Mutating a minibinder against methylated-DNA--protein-cysteine methyltransferase

The target is methylated-DNA--protein-cysteine methyltransferase: MRTEYIDAVLRIAALIPSGRVLAYGDVAEMINNGGPRPIGSVMSHYGDQVPWWRVLRASGRPPEGHDERALAQYRLEQTPLRGKTSGEDSSWRVDIVQARWQPDEQSWLEIDRIADSLEPAVRVLSEPDDLMGS

The starting binder is: SEEELEAARRAIIEKVLREKGFDPRDVLPAAEEIAKAFAGLDISLEEYEKRLRKEILRYDDPLRAVAAAQ

The two are predicted to dock like this:
Amino acid sequence: MRTEYIDAVLRIAALIPSGRVLAYGDVAEMINNGGPRPIGSVMSHYGDQVPWWRVLRASGRPPEGHDERALAQYRLEQTPLRGKTSGEDSSWRVDIVQARWQPDEQSWLEIDRIADSLEPAVRVLSEPDDLMGS
Amino acid sequence: SEEELEAARRAIIEKVLREKGFDPRDVLPAAEEIAKAFAGLDISLEEYEKRLRKEILRYDDPLRAVAAAQ
């Protein structure tokens, strides 16, 4: 995985305001590159210097293996949660519809600059394999 | 054909809307309005979907408001 891609993912994660979140797929869509799994890999391996709890699974569940650490941050930031956060069985998750960051125009300009900084790694047009009948 | 292209593009809009938790019946006109920005471009269906996904994400709050009004 290339350094430019890692940097782009981490820079977007660093833009997310306190109390807001993005799903891995949201970040992938913002940079128009790949899917959610590479985003999760970057966050898992390189995310310790950014607000990593603000990038999570589409279900609203925190990054795997970090439920208590993430919950502490969500409480500090007053991130919208749903489900039971105390008692015997934890069933909580981030209310991602309510908590999802909606960037303002200036933030979208910065997101676009980050995305544009990535080199085009793949041809824009796919080969028309289906037309050849192979 | 132009009709086949339009049908394929609409199918992509409906697919993306469902993936994001919308009922396409509630928001399809709004989503098609969002897609107008690149509807005239000579781009592959793959590139169309990538652009659409980013624009749907950009307008998530307005789309949620439209859906709630149904």

All structures and binding outcomes here are computed predictions, not measurements.

The first design changes the binder's glutamates 46 and 47 to aspartate and leucine 57 to isoleucine. Predicted target engagement falls far below that of the start, our current lead. The glutamates hardly meet the target, whereas Leu57, on helix 3, rests against target Asp26, Met30 and Trp108. No reliable pose remains, perhaps because isoleucine branches too near the backbone to fit there.

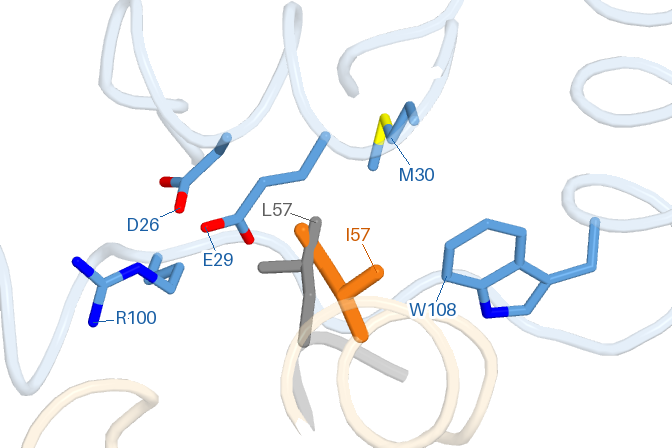
Leucine 57 to isoleucine near target Asp26, Met30 and Trp108, with the old side chain gray, the new orange and target residues blue. The close-ups each come from a single predicted structure, whose polar contacts are dashed; a bond that most other predictions lack is treated as absent in the text.

Carrying glutamate 47 to tyrosine and leucine 57 to isoleucine, the binder is predicted to be far weaker than the current lead. Again it cannot be placed with confidence. Glu47 only grazes target Asn32, so suspicion falls on the isoleucine both designs share.

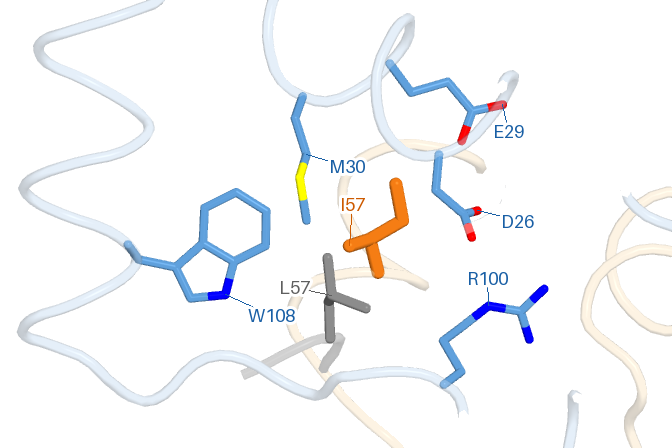
Leucine 57 to isoleucine beside target Asp26, Met30 and Trp108.

Compared with the current lead, a design with serine 44 to leucine, glutamate 46 to serine, leucine 57 to arginine and arginine 58 to lysine shows a large loss of predicted affinity. Its pose is uncertain. Arg57 would bring charge onto a largely hydrophobic patch, and lysine may poorly imitate Arg58, which lies against target Trp108 while pairing with Asp112.

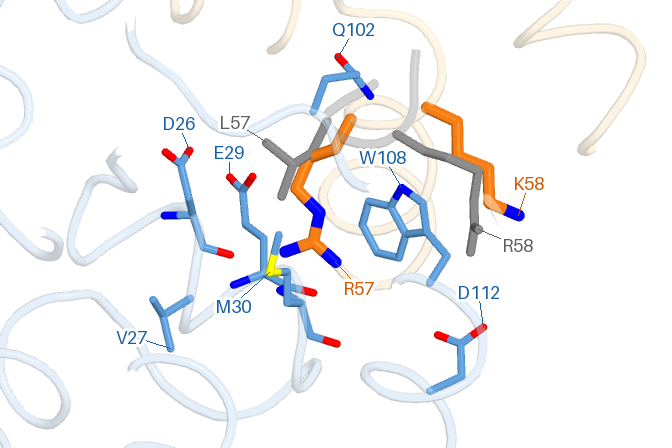
Leucine 57 to arginine and arginine 58 to lysine, overlaid on the earlier pose, with target Met30, Trp108 and Asp112.

With tyrosine 59 to asparagine, aspartate 60 to tyrosine and aspartate 61 to asparagine included, the binder is expected to outbind the current lead, and it takes over. Asp60 offered a salt bridge to target Arg100. Tyr60 instead packs against target Val97 and Arg100, hydrogen-bonds to Arg100 and the Val97 backbone, and bonds to Gln102 through its own backbone. Positions 59 and 61 keep their contacts, making the tyrosine the likeliest contributor, though binder Lys20 also gains a salt bridge to target Asp26.

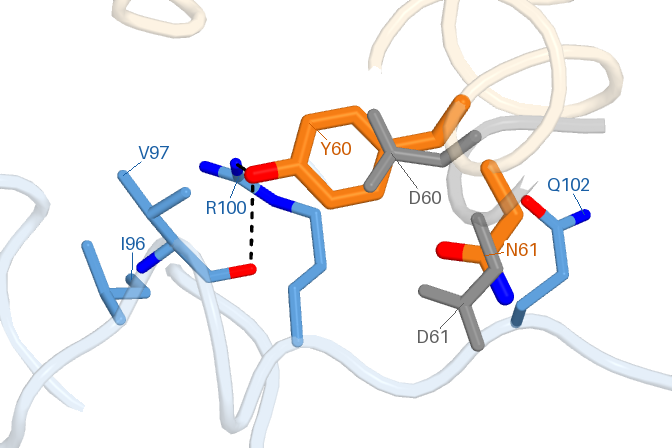
Aspartate 60 to tyrosine and aspartate 61 to asparagine, with target Val97, Arg100 and Gln102.

The effect of phenylalanine 22 to tyrosine with tyrosine 60 to aspartate is reduced predicted engagement relative to the current lead. Loop position 22 makes no lasting contact either way. Asp60 merely brushes target Gln102, and binder Asn61 loses its backbone bond to that residue, suggesting that the ring also steadies its neighbor.

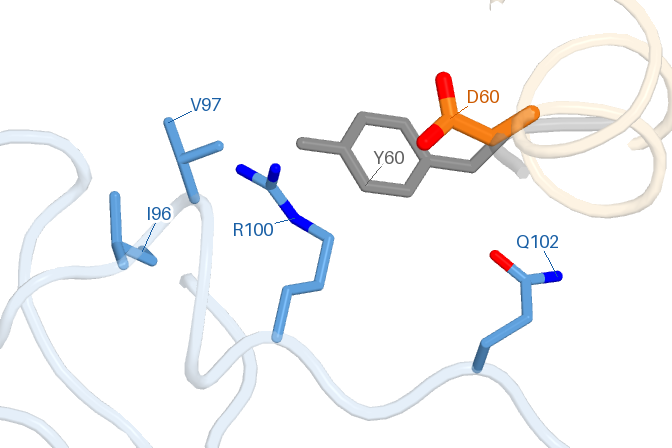
Tyrosine 60 to aspartate near target Val97, Arg100 and Gln102.

Carrying arginine 53 to lysine and tyrosine 60 to glutamine, the binder is modelled as weaker than the current lead. Lys53 still touches target Glu29 but lacks the salt bridge, while Gln60 reproduces neither the ring's packing nor its hydrogen bonds. The binder shifts, and its Lys20 parts from target Asp26.

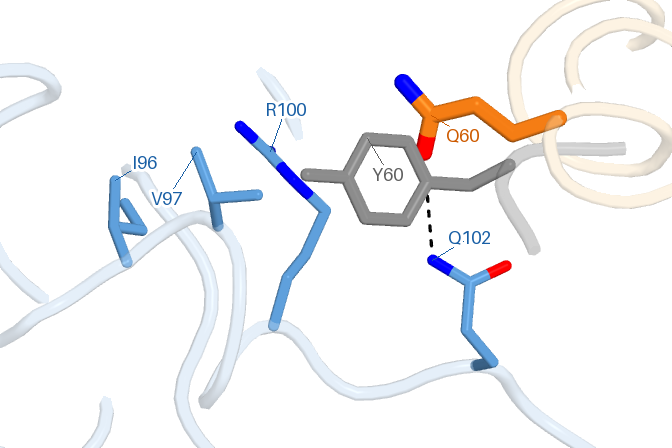
Tyrosine 60 to glutamine near target Val97, Arg100 and Gln102.

Against the current lead, the binder with leucine 41 to isoleucine, arginine 53 to histidine and leucine 57 to phenylalanine shows a steep drop in computed affinity. No dependable pose emerges. Leu41 lies outside the interface, so more plausibly the short, mostly neutral histidine cannot pair with target Glu29, or phenylalanine crowds the leucine's site.

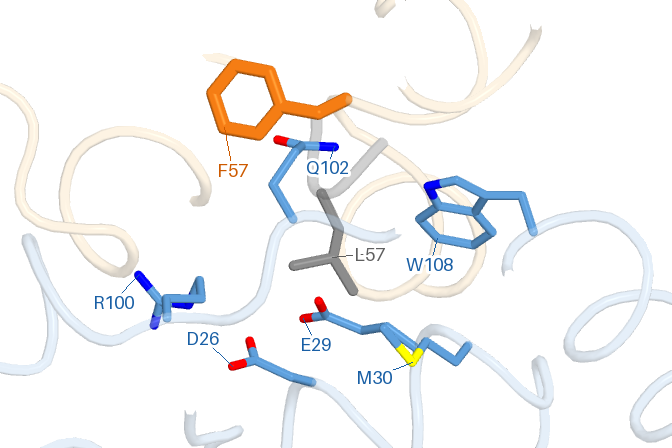
Leucine 57 to phenylalanine, overlaid on the earlier pose, with target Asp26, Met30 and Trp108.

Given glutamate 19 to aspartate, phenylalanine 22 to tyrosine, asparagine 61 to glutamate and proline 62 to glutamate, the binder is expected to outperform the current lead, and all four are kept. Shortening residue 19 removes a close approach to the like-charged target Glu29. Tyr22, this time accompanied by Tyr60, settles against target Val97. Glu61 preserves the contacts with target Gln102, and Glu62 has no steady partner. Elsewhere, binder Lys20 packs against target Arg100, and binder Arg64 bonds to the target's Gln98 backbone, though it nears the positive Arg20. The credit cannot be apportioned.

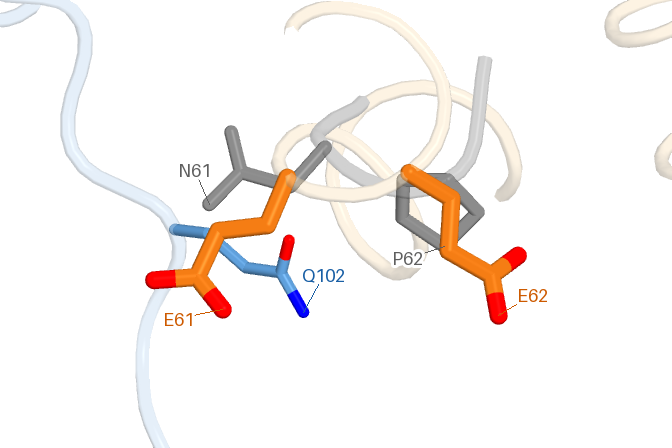
Asparagine 61 to glutamate and proline 62 to glutamate, with target Gln102.

Changing glutamate 32 to methionine, phenylalanine 38 to isoleucine and tyrosine 60 to aspartate lowers modelled engagement relative to the current lead. The first two sit on helix 2, off the interface, although they could affect the fold. Asp60 again gives up the hold on target Val97 and Arg100, the binder moves, and its Lys20 loses target Asp26 and Arg100.

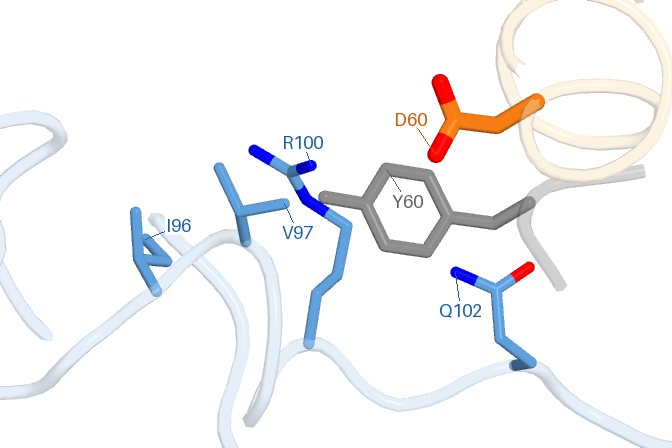
Tyrosine 60 to aspartate beside target Val97, Arg100 and Gln102.

Carrying arginine 58 to alanine, glutamate 61 to arginine, glutamate 62 to alanine and arginine 64 to asparagine, the binder is predicted to be much weaker than the current lead. Its placement is unresolved. Alanine could neither cover target Trp108 nor pair with Asp112 as arginine does, and shortening binder residue 64 may also cost contact with target Gln98.

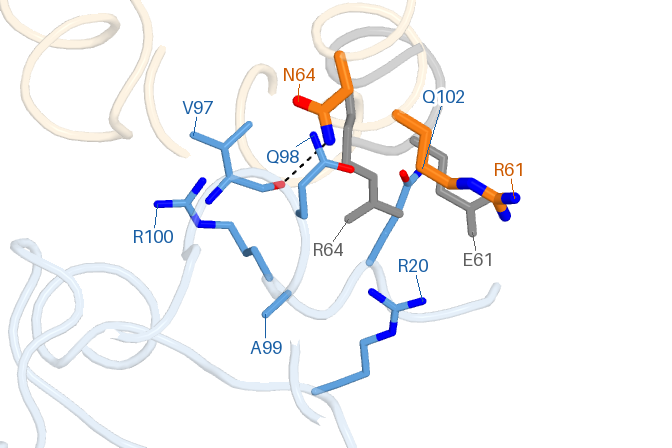
Arginine 64 to asparagine and glutamate 61 to arginine, with target Gln98, Arg100 and Gln102.

In comparison to the current lead, the design with lysine 20 to methionine, tyrosine 60 to arginine and glutamate 61 to proline shows a large loss of predicted affinity. There is no trustworthy pose, and each mutation is suspect. Methionine cannot form salt bridges with target Asp26 and Glu29, arginine would face target Arg100, and proline may disturb the backbone that meets target Gln102.

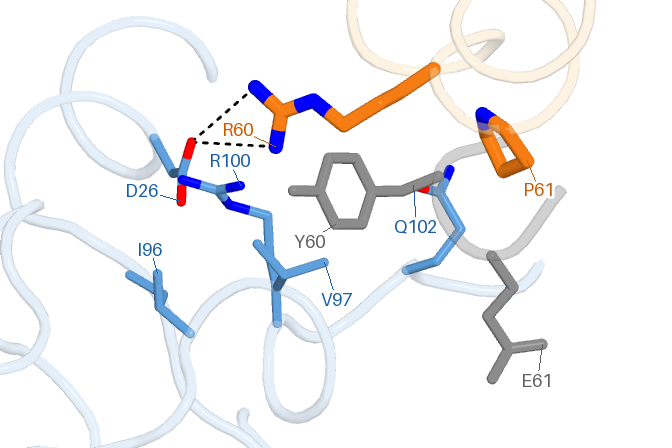
Tyrosine 60 to arginine and glutamate 61 to proline, with target Val97, Arg100 and Gln102.

With leucine 57 to asparagine, glutamate 61 to aspartate and arginine 64 to asparagine in place, the binder is expected to underperform the current lead. It does keep a pose, and Asp61 retains target Gln102. Asn57 touches target Trp108 and hydrogen-bonds to Glu29 but leaves Asp26 and Met30, while binder Lys54 loses target Met30 and Asp112. Asn64 trades target Gln98 and Arg100 for the Val97 backbone. A small polar residue at 57 seems to fit without replacing leucine's packing.

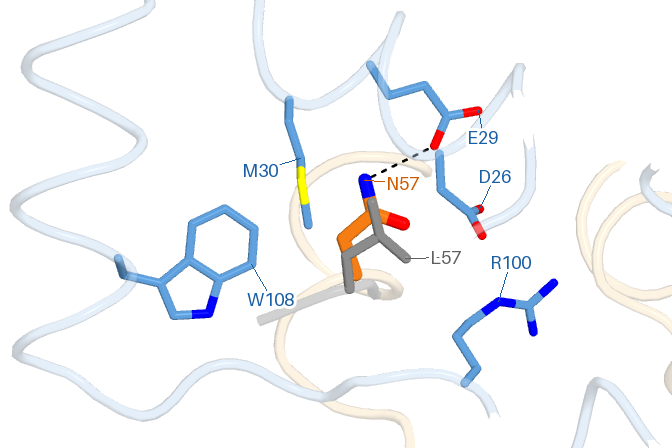
Leucine 57 to asparagine near target Glu29, Met30 and Trp108.

The effect of lysine 20 to glycine, lysine 54 to histidine, leucine 57 to arginine and arginine 58 to glutamine is sharply reduced predicted engagement relative to the current lead. No convincing pose survives, presumably because the central leucine disappears along with positive partners for target Asp26, Glu29 and Asp112.

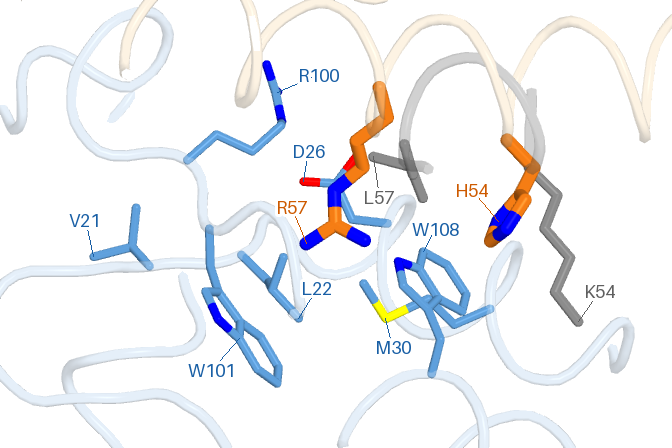
Lysine 54 to histidine and leucine 57 to arginine, overlaid on the earlier pose, with target Asp26, Met30 and Trp108.

Carrying lysine 20 to arginine, arginine 53 to lysine, arginine 58 to asparagine and asparagine 59 to aspartate, the binder is computed to be far weaker than the current lead. Its position is undetermined. The first two mutations conserve charge but alter geometry, while Asn58 is neutral and probably too short to span target Trp108 and Asp112.

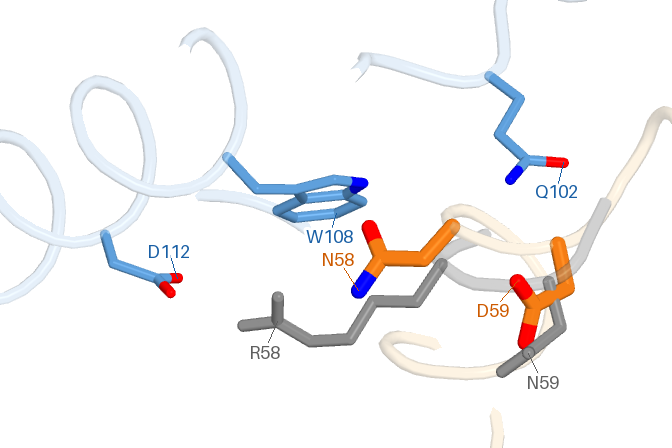
Arginine 58 to asparagine and asparagine 59 to aspartate, overlaid on the earlier pose, with target Gln102, Trp108 and Asp112.

Compared with the current lead, the binder with arginine 9 to glutamine and alanine 37 to proline gains predicted affinity, and both mutations are carried forward. Neither position, on helices 1 and 2 respectively, makes steady contact before or after. Binder Arg64 picks up packing on target Val97 and drops a bond to the Arg100 backbone, but the contacts do not really explain the gain.

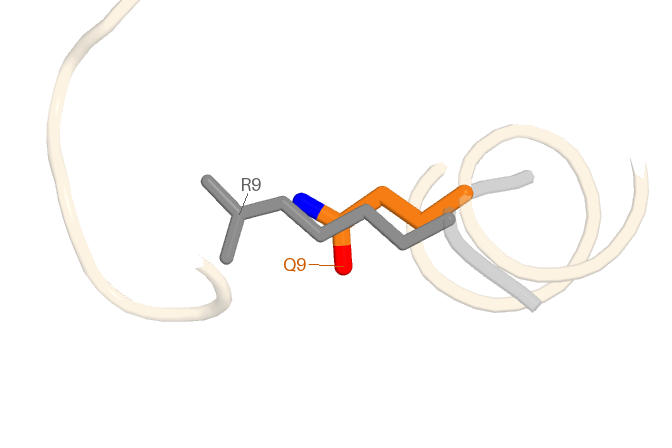
Arginine 9 to glutamine, with no target residue near enough to draw.

With lysine 20 to alanine and glutamate 61 to aspartate included, the binder is expected to fall far short of the current lead. It has no reliable pose. Asp61 meets target Gln102 in earlier designs, so the likelier cause is removing the helix 1 lysine that bridges target Asp26 and Glu29.

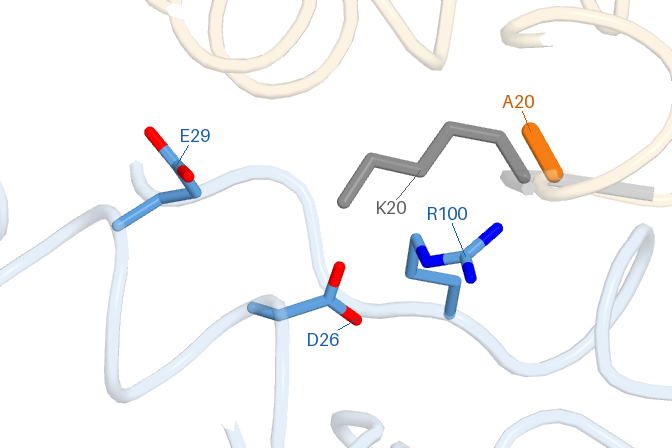
Lysine 20 to alanine near target Asp26, Glu29 and Arg100.

The best design overall carries Gln9, Asp19, Tyr22, Pro37, Asn59, Tyr60, Glu61 and Glu62, has a confidently modelled interface, and is predicted to bind far better than the start: SEEELEAAQRAIIEKVLRDKGYDPRDVLPAAEEIAKPFAGLDISLEEYEKRLRKEILRNYEELRAVAAAQ

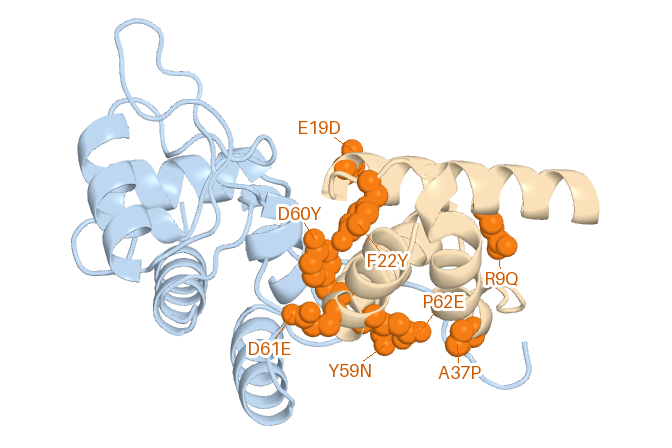
The final complex, target pale blue and binder pale orange, with side chains that differ from the start as orange spheres.

Since mutations always come in groups here, preferences at single positions are inferences. The predictions favor leucine at binder position 57, against target Met30 and Trp108, surrounded by positive side chains: Lys20 for target Asp26 and Glu29, Arg53 for target Glu29, and Lys54 and Arg58 for target Asp112 and Trp108. They also favor tyrosine at 60, offering both a ring and hydrogen bonding to target Val97 and Arg100, with binder Tyr22 and Arg64 packing alongside. Position 61 bonds to target Gln102 through its backbone and can do so as aspartate, asparagine or glutamate. The changes to avoid are isoleucine, aromatic, charged or polar residues at 57, loss of the ring at 60, and replacement of the lysines and arginines facing the target's acids, where even charge-conserving swaps appear only in designs predicted to be weaker.